# Mutating a nanobody against a Burkholderiales protein-tyrosine-phosphatase

The target was a protein-tyrosine-phosphatase from Burkholderiales: MKKISVLCIGNICRSPMAEALLKAGVPHITLRSAGLHAVVGAKADSTAYQLMQERGLDLACHRGQQFSYEAHRDSDLILVMDEAQKALLEKNHTPLRGRVFRLGHFSNTDIFDPYKMGYSSFVECLALIEAGVTDWKNRLQQLT

The starting nanobody, numbered sequentially along its chain: EVQLVESGGGLVQAGGSLRLSCVASGIITSNSQIAWYRQPPGNERDWVATITGSRPYYADSVKGRFTVSRDNAKNTLYLQMNSLEPEDTATYYCWDYTQRIWGQGTLVTVSS

Structure prediction before any mutation:
């Protein structure tokens, strides 16, 4: 396991937080993130930035990037936020089948988009992301 | 057609307990993601707890005091609130993320 991609829609809220948390938990693996319909070049959402900063993680250098198959086809694992994203990615890119999972896979959880829903919705969303990150960290450590 | 109805609110002394219920008029499946939020007087709604399948999630301010659970046979979500503090005074709402609906709310008042 060498490379993991973490995807959401915009690449400014969910996947930047998930990427930072995974990097901290599995530092020997290359983590990267992108959006299925990214806000290209945008900084992380200010609430996502604040919440990660409170955890000692810095999103200042994050810029939204558009997902492309060519850039991510060498990822051993691709993590998405919900079942719809998983289905779309596997439909459009057949060679990725078997490598795409929800971040909430182990709890059968979709992780909703907190964008423009206020601080408290970001806190809820982050709790779901943290649980998914913990589950994947535990699974990946068992495989080493 | 799906409606959420909260109940179980009332006046309680600090240190006391209440159990809130959220009943759906439609079908709540085991895959439904449903949350409790609360709105203190004059403030915005704050997240309290979420249940996804059988796994619960809690805001830091309520961990160890509140328990969220569901009874699928009754289409009901519960919030057991123990060790209540005056800061827990709020109108409590349930939110169904899939249906994107709020309930009407139930008022909880915690007196010192």
């Amino acid at each position: 396991m060498k490379k993991i991609s973490v995807l959401c829609i915009g690449n400014i809220c969910r996947s930047p937080m998930a990427e930072a948390l995974l990097k901290a938990g599995v530092p020997h693996i290359t983590l990267r993130s992108a959006g299925l319909h990214a806000v290209v070049g945008a900084k992380a959402d200010s609430t996502a930035y604040q919440l990660m900063q409170e955890r000692g993680l810095d999103l200042a250098c994050h810029r939204g990037q558009q997902f492309s198959y060519e850039a991510h086809r060498d990822s051993d694992l691709i993590l998405v936020m919900d079942e719809a994203q998983k289905a779309l990615l596997e439909k459009n890119h057949t060679p990725l089948r078997g490598r795409v999972f929800r971040l909430g896979h182990f709890s059968n959880t979709d992780i909703f988009d907190p964008y423009k829903m206020g601080y408290s919705s970001f806190v809820e969303c982050l709790a779901l992301i943290e649980a998914g990150v913990t589950d994947w960290k535990n699974r990946l450590q068992q495989l080493t | 057609e799906v409606q959420l109805v909260e109940s179980g609110g009332g006046l309680v002394q600090a240190g006391g307990s209440l159990r809130l219920s959220c009943v759906a008029s439609g079908i709540i499946t085991s895959n439904s993601q449903i949350a409790w939020y609360r709105q203190p007087p004059g403030n915005e709604r704050d997240w309290v707890a979420t249940i996804t399948g059988s796994r619960p999630y809690y805001a830091d301010s309520v961990k160890g005091r509140f328990t969220v659970s569901r009874d699928n046979a009754k289409n009901t979500l519960y919030l057991q609130m123990n060790s209540l503090e005056p800061e827990d005074t709020a109108t409590y709402y349930c939110w169904d993320y899939t249906q994107r609906i709020w309930g009407q709310g139930t008022l909880v008042t915690v007196s010192s």

Nothing here comes from binding measurements; every structure and effect is a prediction.

## CDR2, between the target's loop and helix

The model output for T52S/Y57V was improved binding. Binder S52 kept the threonine's packing against target T109, now hydrogen-bonding through its backbone, while V57 lay on target helix residues A127 and L128, where tyrosine had covered L128 and A131. Binder S54 gained a main-chain hydrogen bond with target S107 and binder R55 reached target A131, although binder Q33 stopped packing against target D110. Smaller side chains may have let CDR2 settle closer. The pair became the baseline.

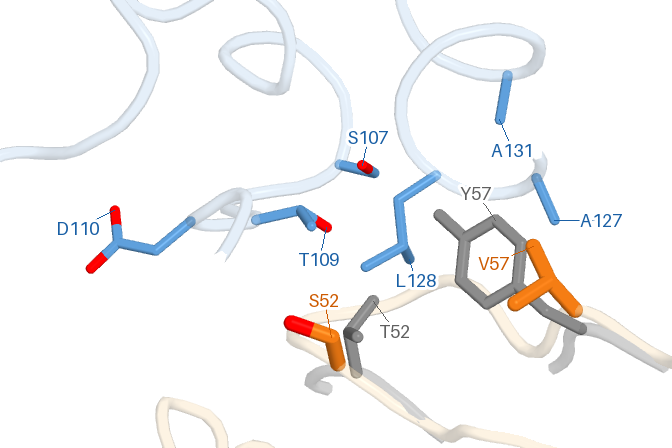
T52S/Y57V, with old side chains gray, new ones orange, and target residues including T109, A127 and L128 blue. The close-ups each come from a single predicted structure, whose polar contacts are dashed; some don't hold up in repeat predictions, and the text doesn't count them.

With S54N/R55Q introduced, predicted affinity fell. N54 preserved the main-chain bond with target S107 but lost the additional bond from serine's hydroxyl. R55 had formed a salt bridge with target D135, packed against A131 and bonded to its backbone; glutamine merely rested on target S107. Either loss could have contributed.

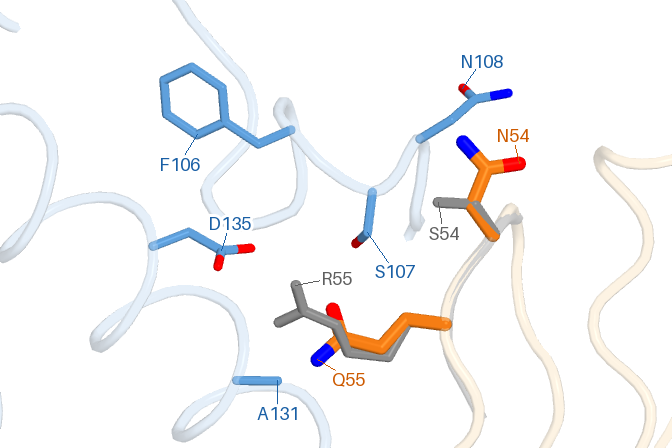
S54N/R55Q beside target S107, A131 and D135.

R55F rendered the binder less potent in the prediction. The ring lay against target S107 and A131 but could not replace arginine's polar bonds. The backbone bonds from binder S52 and S54 to the target loop also disappeared, suggesting that a rigid ring here unseated its neighbours.

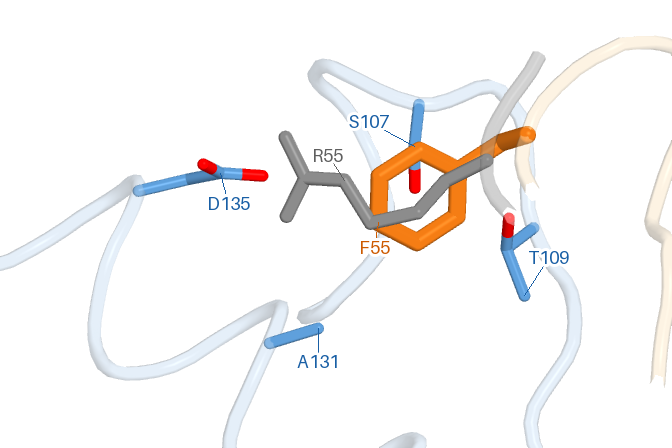
R55F with target S107, T109, A131 and D135.

## The CDRs along the target's D110–D135 stretch

Q33W/T50Y was expected to lower affinity sharply. Q33, in CDR1, had hydrogen-bonded to the backbone of target D110, and T50, in CDR2, to target E124. The binder now adopted a different pose, with W33 against target I9, A84, Q85 and L88 and bonded to D82, and Y50 against target F112, D113 and M117. The original arrangement probably could not accommodate both large rings.

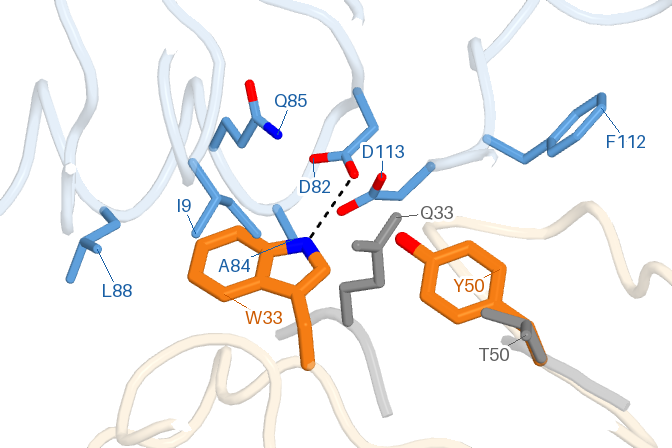
Q33W/T50Y near target D82, L88 and F112, with the old binder laid onto the new pose.

For T50S, the model returned impaired binding. Serine still touched and hydrogen-bonded to target E124, but binder R55 lost its bond to the backbone of target A131. The local contacts explained little; threonine's branched side chain may have steadied this part of CDR2.

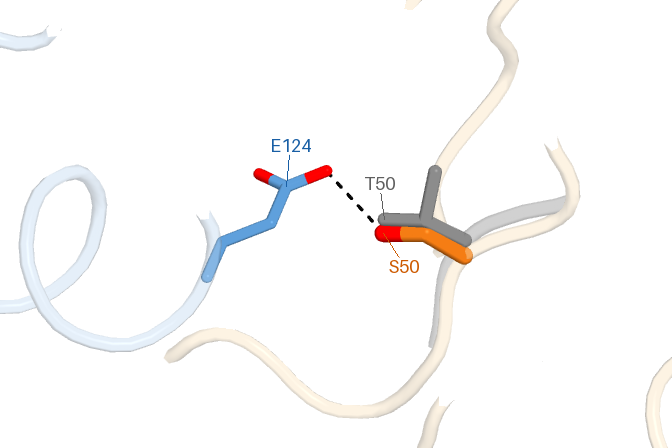
T50S beside target E124.

With R55H/Y97F introduced, computed affinity fell steeply. Histidine replaced the arginine paired with target D135. In CDR3, Y97 had packed against target F112 and E124, and phenylalanine lacked its hydroxyl for bonding to E124. The variant could not be placed reliably, so there were no new contacts to interpret.

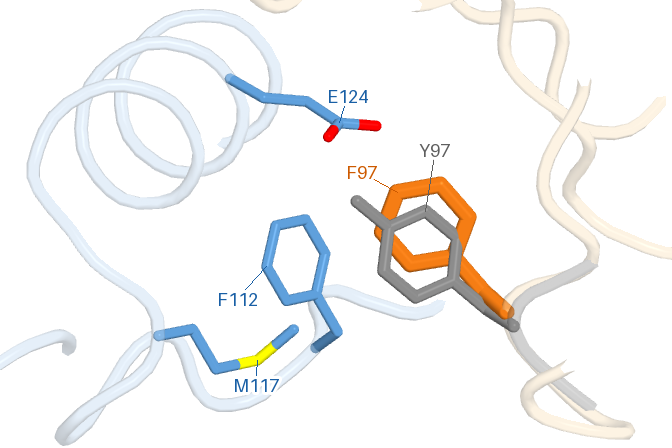
Y97F near target F112, M117 and E124, with the variant laid onto the earlier design's pose.

R55H/V57Y made the modelled binder far less potent. H55 gave up target A131 and D135 for S107, while the restored Y57 hydrogen-bonded to target S107 and T109 and covered T109, L128 and A131. As with R55F, the backbone bonds from binder S52 and S54 were lost, along with binder T50's packing against target E124. New side-chain bonds apparently did not compensate for disturbing CDR2.

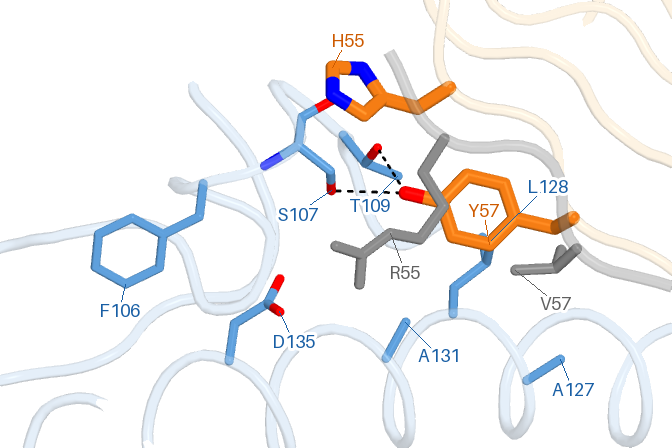
R55H/V57Y among target S107, T109, L128, A131 and D135.

Y97H was expected to raise affinity. Like tyrosine, histidine lay against target F112 and E124 and hydrogen-bonded to E124, so the contacts alone did not explain the gain. A shorter ring may have presented its donor to the carboxylate more comfortably. Y97H joined T52S/Y57V in the baseline.

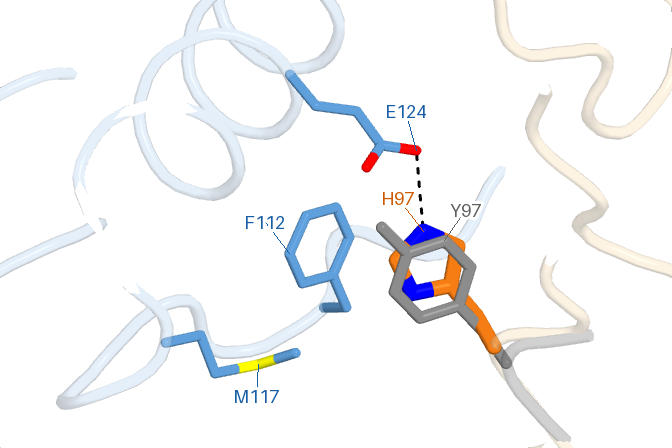
Y97H with target F112, M117 and E124.

## The target's S107–F112 loop

The model output for Q33W/S52R was impaired binding. W33 traded glutamine's bond to the backbone of target D110 for packing along D110, I111 and F112. R52 kept the backbone bond to target T109 but moved its side chain from T109 to D110, forming a salt bridge. Plausibly the added bulk or the lost hydrogen bond cost more than this charge pair returned.

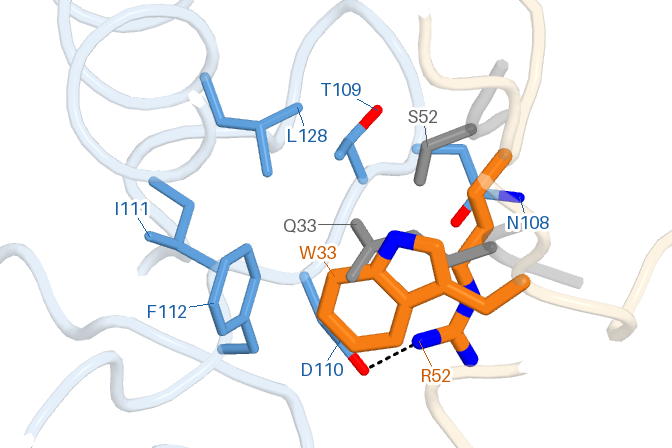
Q33W/S52R along target T109, D110, I111 and F112.

With S54R introduced, predicted affinity held steady, and the baseline kept serine. Both residues met target S107 backbone to backbone, a bond that need not depend on the side chain.

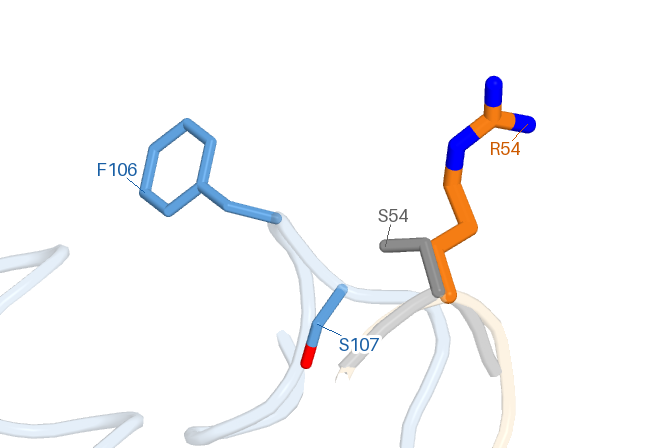
S54R beside target F106 and S107.

S52G/S54M left the binder neither more nor less potent in the model. Glycine lost serine's hold on target T109 and only grazed N108, whereas M54 retained the main-chain bond with target S107 and added packing there. Loss and gain may have cancelled, and neither mutation was kept.

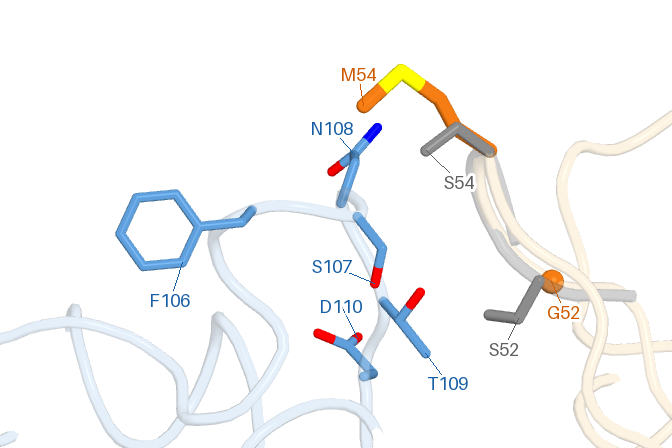
S52G/S54M near target S107, N108 and T109.

## The CDR2 and CDR3 margins

R55Q alone was expected to leave affinity essentially intact, and was not adopted. Arginine had engaged target S107, A131 and D135, all of which glutamine only brushed. The salt bridge therefore seemed dispensable here. That cast some suspicion on S54N in the earlier pair, although the baseline had since acquired H97.

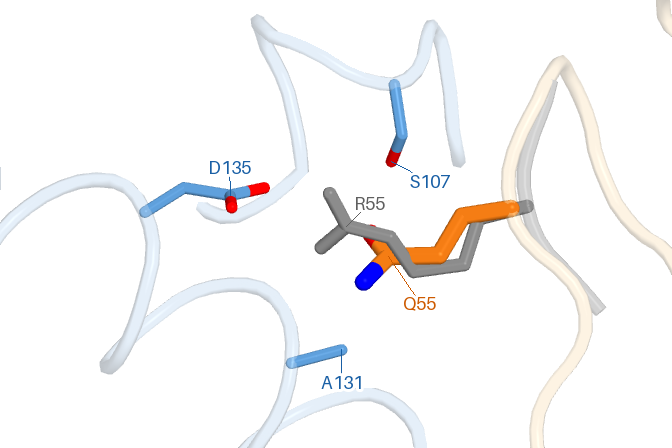
R55Q with target S107, A131 and D135.

For R55K/R100G, the model returned severely impaired binding. Lysine conserved the charge but held none of R55's contacts, and G100, in CDR3, lost arginine's glancing touch on target M117. The pose shifted, removing binder S52's packing against target T109 and binder V57's against target L128. R100 might have supported the shape of CDR3, but the trial did not separate the mutations.

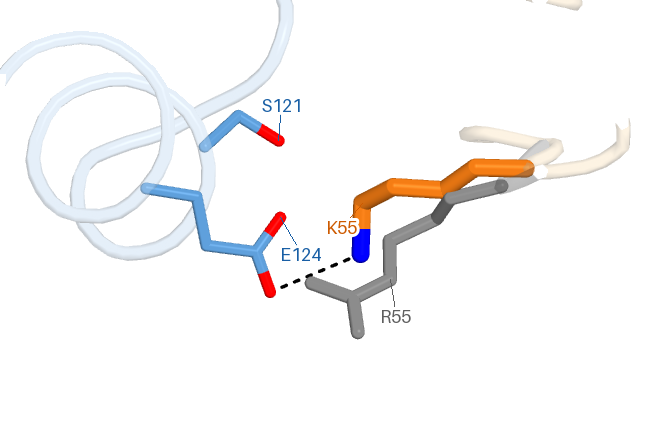
R55K with target S121 and E124, the old binder laid onto the new pose.

With P56T/T98N introduced, predicted affinity rose. Neither position 56 in CDR2 nor 98 in CDR3 touched the target consistently, before or after, and binder R55 actually lost its bond to the backbone of target A131. The contacts left the gain unexplained, though an effect on loop conformation was conceivable. Both mutations entered the baseline.

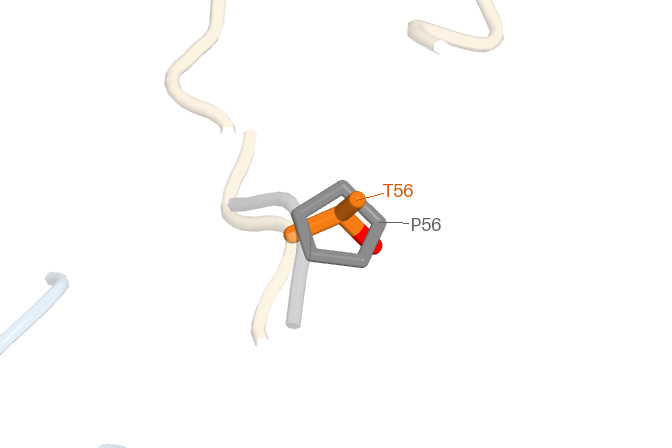
P56T, with no target residue close enough to be drawn.

S52L/G53F rendered the binder less potent in the prediction. L52 lay against target T109 and L128 without serine's backbone bond, and F53 pressed on target S107 and N108, which glycine had only skimmed. Binder S54 lost its main-chain bond with target S107, while binder T50 and V57 lost packing against target E124 and L128, respectively. The extra bulk probably wedged CDR2 away.

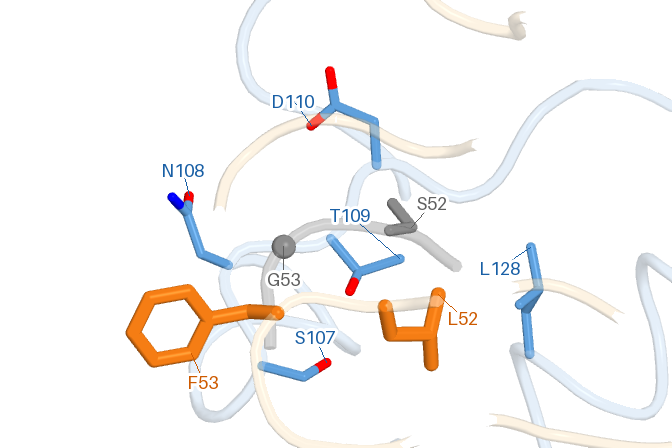
S52L/G53F among target S107, N108, T109 and L128.

## The whole interface

The best design carried T52S/P56T/Y57V/Y97H/T98N and was predicted to bind far better than the starting nanobody: EVQLVESGGGLVQAGGSLRLSCVASGIITSNSQIAWYRQPPGNERDWVATISGSRTVYADSVKGRFTVSRDNAKNTLYLQMNSLEPEDTATYYCWDHNQRIWGQGTLVTVSS

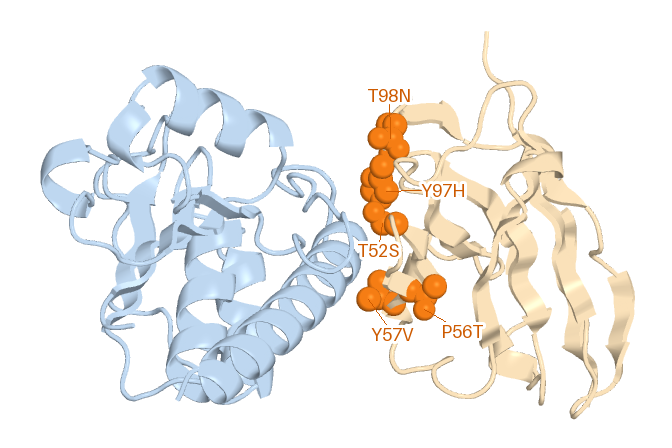
The final complex, with the target pale blue, the binder pale orange, and side chains that differ from the start as orange spheres.

On the target's helix, the predictions favored hydrogen-bond donors around E124, supplied by binder Y37, T50 and H97. Threonine was preferred to serine at 50, and histidine to tyrosine at 97, where the ring also met target F112. Nonpolar packing came from binder W47 over target V123 and A127, and binder V57 over target A127 and L128. The framework residues Y37 and W47 were never varied.

Along the target's loop, they favored a compact CDR2, with binder S52, G53 and V57 accompanying backbone bonds to target T109 and S107, while the amides of binder N31 and Q33 bonded to target N108 and D110. Binder position 54 tolerated a long side chain, and 55 accepted arginine or glutamine.

The predictions argued against rings at binder position 55 and added bulk at 33, 50, 52, 53 or 57, though of these only R55F was tested alone. Preserving the close backbone fit of CDR2 generally served better than adding side-chain contacts at its expense.